# Mutational analysis of a minibinder against an alphaproteobacterial phosphohydrolase

The starting design is a 70-residue minibinder, made of a highly charged N-terminal loop and two helices, that lies against a largely helical surface of a phosphohydrolase from Alphaproteobacteria. All structures and effects described here are computed, with nothing measured in the laboratory.

Target sequence: MDIVAHARGFASEKHRTQTRKYTNEPYVAHLDAVVGLLREQGITEQNIVAAAYLHDTVEDTDTSLQDIMRIFGDEIAQLVYWLTDAERGNRRARMAMASWRLGRAPWEAKLIKLADIIDNTRNMAESDPDFAPVFFREKREVLAEMAKNEGDRITNHPLYQRAAAQIMVTPT

Starting binder sequence: RRDDRRDDDDDEDDEEDDEEFVKDFKEALEIYKQLLKSLSSGPFNGSSSKSYKEMQKFIDEFEAYIKKLQ

Predicted starting complex, target first:
Amino acid sequence: MDIVAHARGFASEKHRTQTRKYTNEPYVAHLDAVVGLLREQGITEQNIVAAAYLHDTVEDTDTSLQDIMRIFGDEIAQLVYWLTDAERGNRRARMAMASWRLGRAPWEAKLIKLADIIDNTRNMAESDPDFAPVFFREKREVLAEMAKNEGDRITNHPLYQRAAAQIMVTPT
Amino acid sequence: RRDDRRDDDDDEDDEEDDEEFVKDFKEALEIYKQLLKSLSSGPFNGSSSKSYKEMQKFIDEFEAYIKKLQ
């Protein structure tokens, strides 16, 4: 069985009524873009790619983390765990707490999150220019937290450099 | 993802004091505890994995951080 094709099909079905806010495309287009960014950098390990397809299923659908573990195994479910936003409160509080969580996430989850940031920021300045500065500041905080314990491994990574360039973050 | 872009509730200008910020962290901690418990319940053997132990360590560190804020 091709676990990556299974993950894409599962996520496409679970997100079937969901569209992207600014483009009105099916949500699976976001997932395909994230996986495409990973593959462009040679990140093709099946569990990473499958988790990238699934990374919003627990957050946005009726899928439980136990469902992911039962269907796709514990490694994929554990990556989805780190990528699931469970923070509460207003946006500022939620983003601060999410940054703290993502800073402690495993390397593979950080790679998926970098690709996620790239896809979510690529057209933000044009689509919502009043909100883009807030959004970019928040993603700069996420990048900074994710880098704290990774050093040059992440700051020299092409995905990190591309995310930083899109949001005008200087690595430090 | 609900918070990757502006959503319906992000236009509100909410400020939190230290007590409300700690309350939000405690709520998040409880949700992450429940999510982790869902990985370890039933006959699946995931709870013994190295990665599961890292998640438990994250929970323990998060709880310690909350206590320092109080």
């Amino acid at each position: 069985m091709d676990i990556v094709a299974h993950a894409r099909g599962f996520a496409s079905e679970k997100h079937r009524t969901q569209t992207r806010k600014y483009t009105n495309e099916p949500y699976v287009a976001h997932l395909d873009a994230v996986v495409g960014l990973l593959r462009e950098q040679g990140i093709t390990e099946q569990n990473i790619v499958a988790a990238a397809y699934l990374h919003d299923t627990v957050e946005d659908t009726d899928t439980s983390l136990q469902d992911i573990m039962r269907i796709f195994g514990d490694e994929i479910a554990q990556l989805v765990y780190w990528l699931t936003d469970a923070e509460r409160g207003n946006r500022r509080a939620r983003m601060a707490m999410a940054s703290w969580r993502l800073g402690r996430a495993p390397w593979e989850a950080k790679l998926i999150k970098l690709a996620d940031i790239i896809d979510n920021t690529r057209n933000m300045a044009e689509s919502d220019p009043d909100f883009a500065p807030v959004f970019f500041r928040e993603k700069r905080e996420v990048l900074a937290e994710m880098a704290k314990n990774e050093g040059d491994r992440i700051t020299n990574h092409p995905l990190y450099q591309r995310a930083a360039a899109q949001i005008m973050v200087t690595p430090t | 993802r609900r918070d990757d872009r502006r959503d319906d509730d992000d236009d509100e200008d909410d400020e939190e004091d230290d007590e409300e910020f700690v309350k939000d962290f405690k709520e998040a901690l409880e949700i992450y505890k429940q999510l982790l418990k869902s990985l370890s319940s039933g006959p699946f053997n995931g709870s013994s994995s190295k990665s599961y132990k890292e998640m438990q360590k994250f929970i323990d560190e998060f709880e310690a951080y909350i206590k320092k804020l109080q």

In the binder's first helix, F21, F25 and A28 cover target A93 and M97, Y32 hydrogen-bonds to target E87 and R101, and L35 and L39 meet target L65 and Y81. The second helix sets M55, F58 and F62 against the target's aromatic Y81, W82 and W100. The loop adds salt bridges, including binder R6 to target D128 and binder D7 to target R94.

1. F21→K is predicted to be tolerated. The phenylalanine in the first helix rests on target A93, whereas lysine finds no lasting partner, which suggests that this small nonpolar contact contributes little. The starting design is retained.

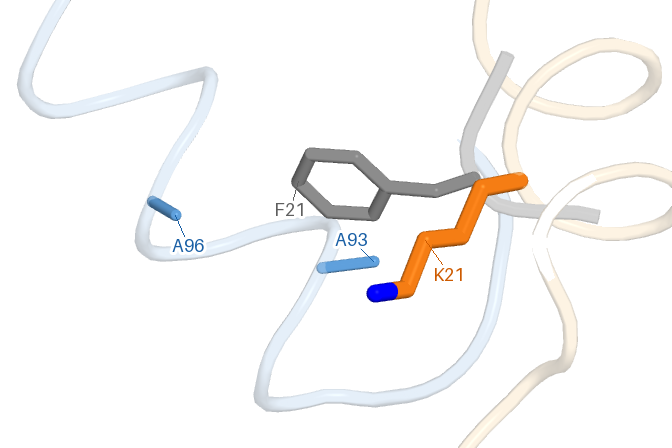
F21→K near target A93 and A96, with the old side chain in gray, the new one in orange and target residues in blue. These views use one predicted model apiece and draw its polar contacts as dashes; the discussion ignores those that don't recur across predictions.

2. Y52→Q/E61→D leaves the modelled interaction about the same. In the second helix, glutamine gives up a marginal contact with target Q78, while aspartate settles against target W100, which the glutamate only grazed. A few hydrogen bonds disappear elsewhere, including that from binder S49 to target Q78, at no evident net cost. Neither mutation is kept.

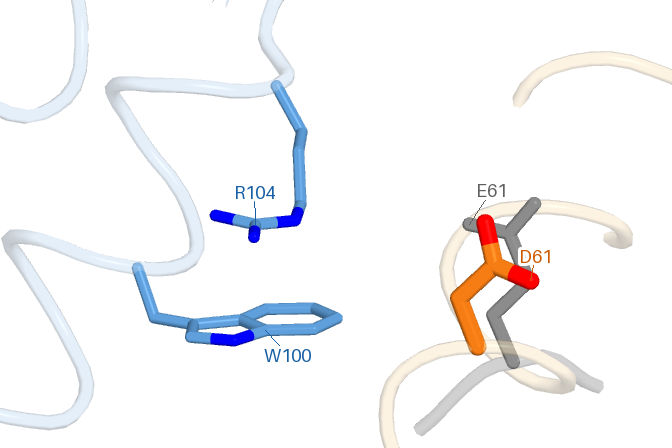
E61→D beside target W100 and R104.

3. R2→K/F58→I is predicted to be damaging. Binder position 2 loses its backbone hydrogen bond to target E59. Binder F58 lies among target W82, W100, R101 and R104, but the smaller isoleucine reaches only W82 and R104. Either loss could be responsible, and the mutant is discarded.

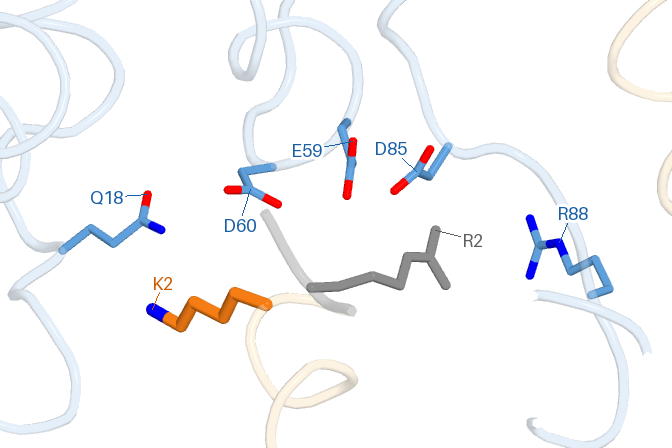
R2→K with target E59, D60 and R88.

4. With S51→G, the modelled interaction gets stronger. Serine in the second helix hydrogen-bonds to target Q78, whereas glycine hardly reaches it, and binder R1 also loses contacts. Removing the side chain may let the helix settle differently, and binder D3 no longer sits near the like-charged target D85, but the contacts offer no clear explanation. This mutant becomes the best design so far.

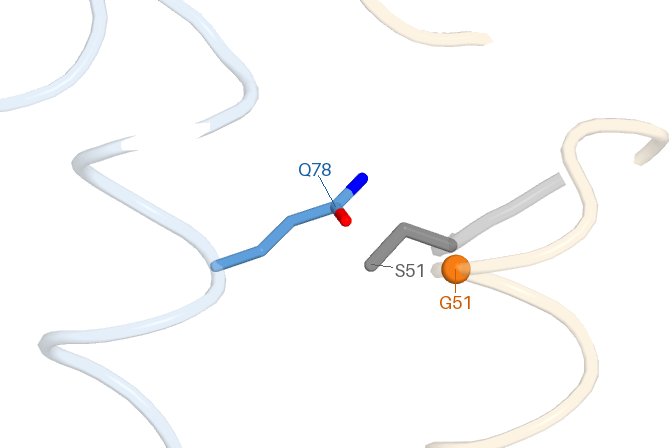
S51→G next to target Q78.

5. R2→L/D4→T is predicted to be tolerated. Loop position 2 moves from target E59 to N120 and F135, a plausible surface for leucine. Position 4 exchanges target F135 and a salt bridge with target K139 for contacts with target K21 and F131. The two arrangements appear comparable, and the pair is not carried forward.

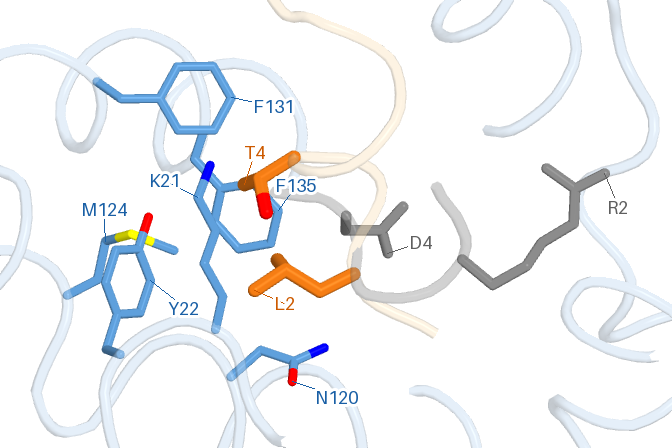
R2→L/D4→T, with the old binder overlaid on the new pose, near target K21, N120, F131 and F135.

6. D4→N makes no appreciable difference to the modelled interaction. The neutral amide loses the salt bridge to target K139 and the contact with target F135, and merely brushes target K21. That ion pair therefore seems dispensable, although the aspartate stays.

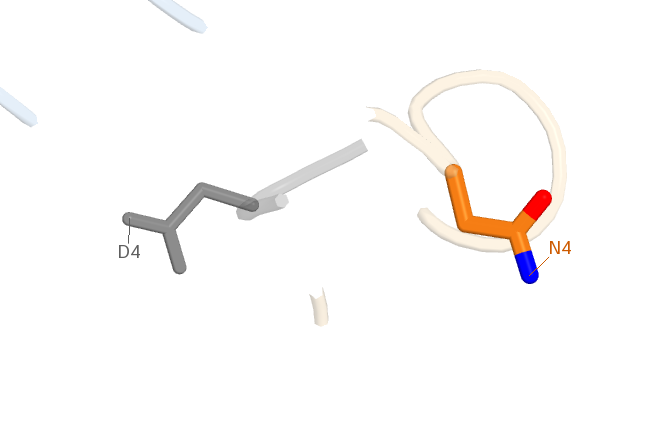
D4→N, with the old binder overlaid on the new pose and no target residue close enough to draw.

7. R2→K alone is predicted to be tolerated. Contact with target E59 gives way to a backbone hydrogen bond with target D60, and the first helix sheds some packing. This points to F58→I as the likelier cause of the damage in mutant 3, although the background now includes G51. The lysine is not adopted.

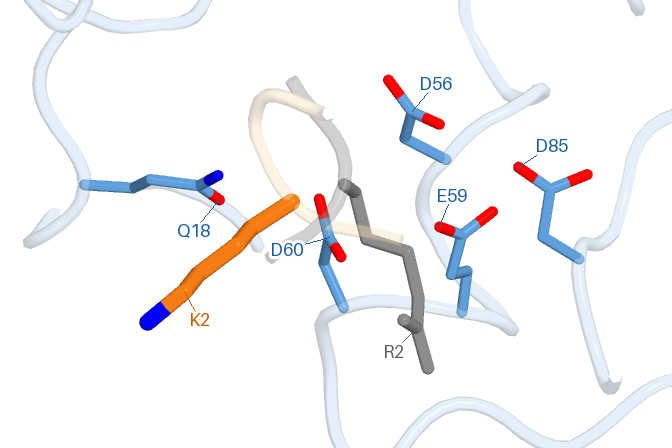
R2→K among target D56, E59, D60 and D85.

8. E54→R is predicted to be advantageous. Glutamate in the second helix scarcely reaches target W82. Arginine lies against target W82 and P106 and hydrogen-bonds to the backbone of target R104 and A105. Its long chain can cover a ring while its guanidinium group donates to backbone carbonyls, which apparently outweighs the nearby positive charge of target K110. R54 joins G51 in the best design so far.

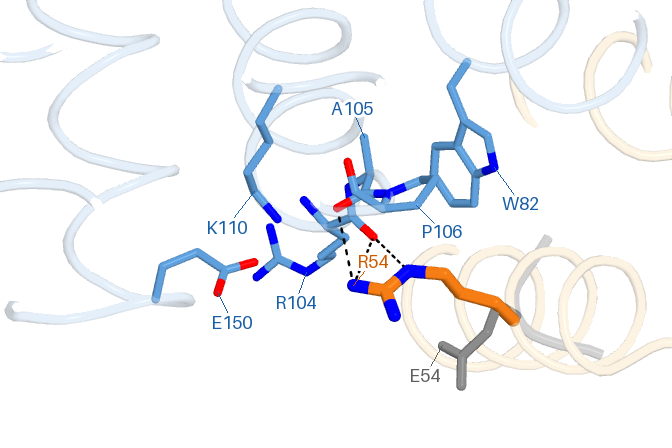
E54→R with target W82, R104, A105, P106 and K110.

9. After P43→A, the modelled interaction is essentially unchanged. The proline, late in the first helix, only skims target M69 and R70, and alanine makes no persistent contact. The position appears peripheral, and the proline remains.

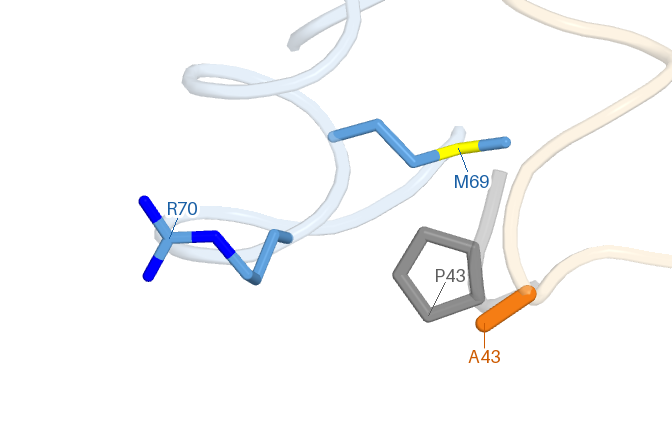
P43→A near target M69 and R70.

10. R6→H is predicted to be tolerated. Histidine in the loop forfeits the salt bridge to target D128, but stays against target F131 and gains a backbone hydrogen bond with target R91. These changes may offset each other, and the mutation is not kept.

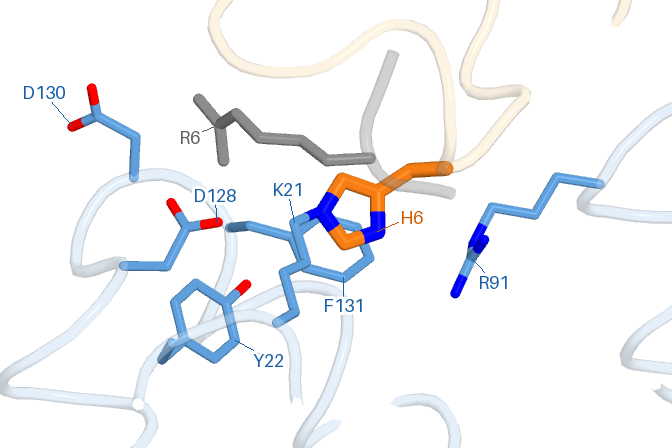
R6→H with target R91, D128 and F131.

11. D24→F/S49→D neither strengthens nor weakens the modelled interaction appreciably. Phenylalanine in the first helix touches target G89 and A93, just as aspartate does, so the added bulk finds no new partner. Binder position 49 has no stable target contact in either form. Both mutations are set aside.

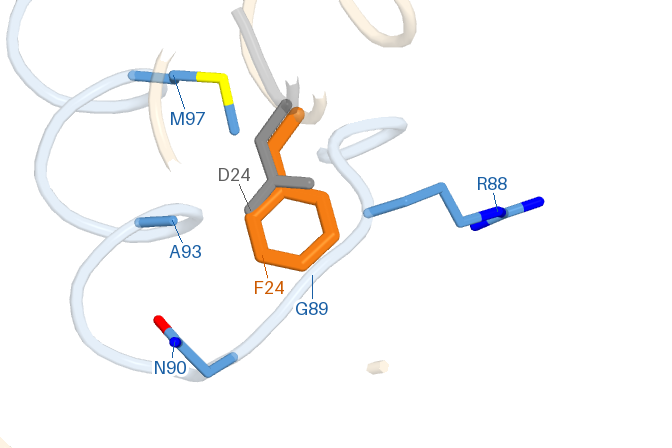
D24→F beside target G89, N90 and A93.

12. F58→L is predicted to be tolerated. Leucine holds target W82 and R101 but releases W100 and R104, while new polar contacts appear, including a hydrogen bond from binder E61 to target W100. An aromatic ring thus seems unnecessary here. Leucine may suit the helix better than the β-branched isoleucine of mutant 3, which lost target R101. F58 is retained.

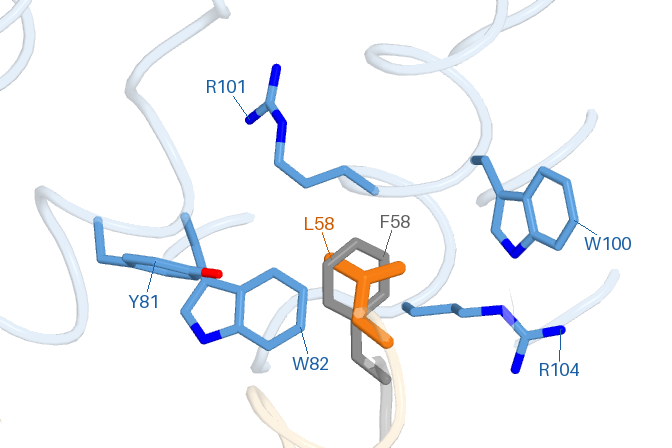
F58→L among target W82, W100, R101 and R104.

13. With R2→I/F21→Y, the modelled interaction holds level. Isoleucine nestles against target K21, Y22, N120 and M124, replacing a loosely engaged arginine. Tyrosine keeps target A93 and adds target R92. The extra contacts bring no net benefit, in line with the earlier tolerance at both positions, and the pair is dropped.

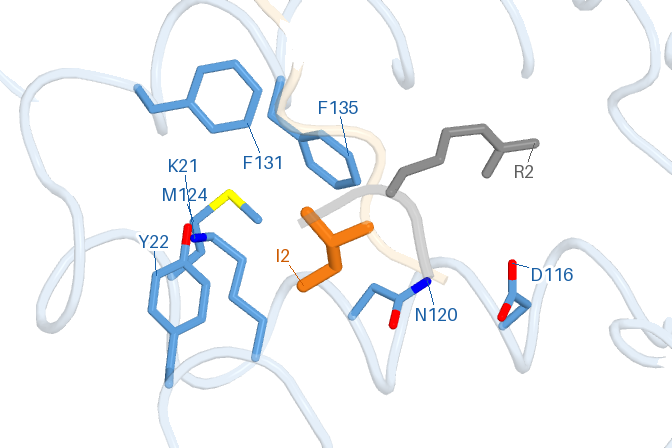
R2→I with target K21, Y22, N120 and M124.

14. With Y52→N, the modelled interaction gets weaker. In the best design so far, this tyrosine hydrogen-bonds to target D74 and leans on target Q78. Asparagine keeps only a glancing contact with Q78, and binder E61 and F62 come away from target W100. Since glutamine was tolerated in mutant 2, asparagine's shorter reach or lower helix propensity is a likelier cause than loss of the ring alone. The tyrosine stays.

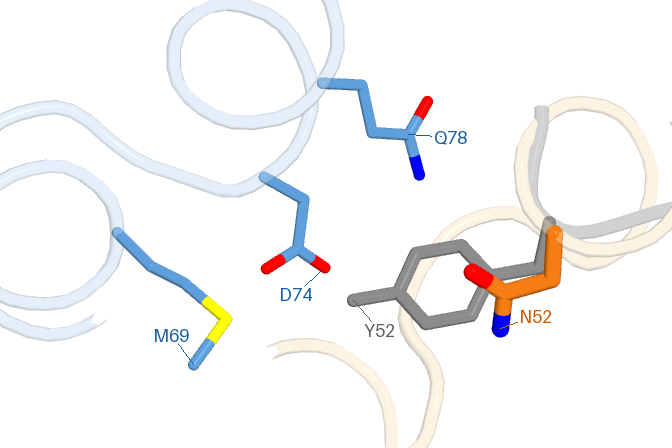
Y52→N near target M69, D74 and Q78.

15. A28→G/M55→I is predicted to be advantageous. Glycine in the first helix largely withdraws from target M97, while isoleucine in the second keeps methionine's partners, target Q78, Y81 and W82. Binder F25 and L39 gain target A96 and Q78 respectively, and binder D24 hydrogen-bonds to the backbone of target N90. The helices may seat more closely, but neither mutation can be credited alone. Both enter the best design so far.

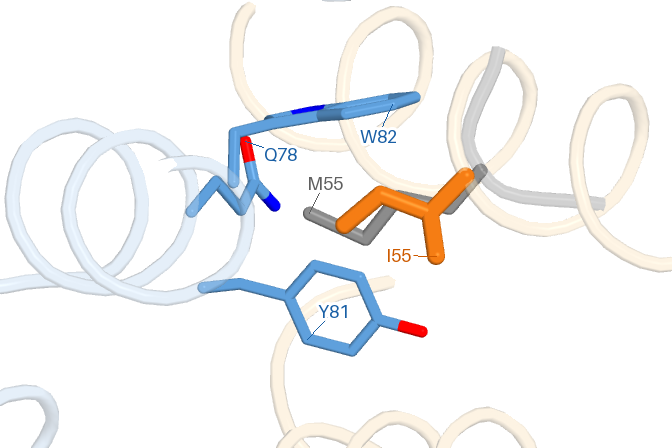
M55→I against target Q78, Y81 and W82.

16. Y52→F is predicted to be tolerated. In this background both rings only graze target Q78, and the tyrosine shows no hydrogen bond to target D74, so its hydroxyl appears expendable. The mutation is not adopted.

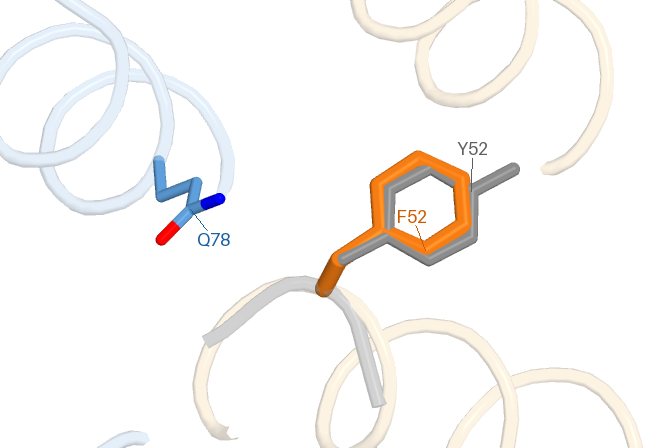
Y52→F beside target Q78.

The best design overall carries A28→G/S51→G/E54→R/M55→I. Its modelled interaction is far stronger than that of the starting design, and its interface is predicted with confidence.

Final binder sequence: RRDDRRDDDDDEDDEEDDEEFVKDFKEGLEIYKQLLKSLSSGPFNGSSSKGYKRIQKFIDEFEAYIKKLQ

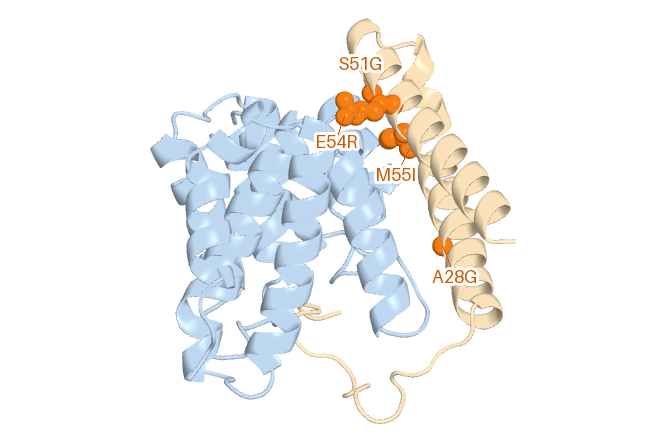
The final complex, with the target in pale blue, the binder in pale orange and side chains that differ from the start as orange spheres.

Against this target, the predictions favor two helices that cover Y81, W82, M97 and W100 with nonpolar side chains. On the binder's second helix, this means a hydrophobic residue at 55, phenylalanine or leucine at 58, and arginine at 54 to span target W82 and reach the backbone of target R104 and A105. Binder F25, I31, Y32, L35, L39 and F62 form much of the remaining interface, although none is tested by mutation. Glycine is favored at 51, as is glycine at 28 when paired with isoleucine at 55.

The predictions argue against asparagine at binder position 52, where tyrosine and phenylalanine both serve, and less certainly against isoleucine at 58. The substitutions tried in the N-terminal loop and at positions 21, 24, 43 and 49 offer no predicted gain, even when they add contacts.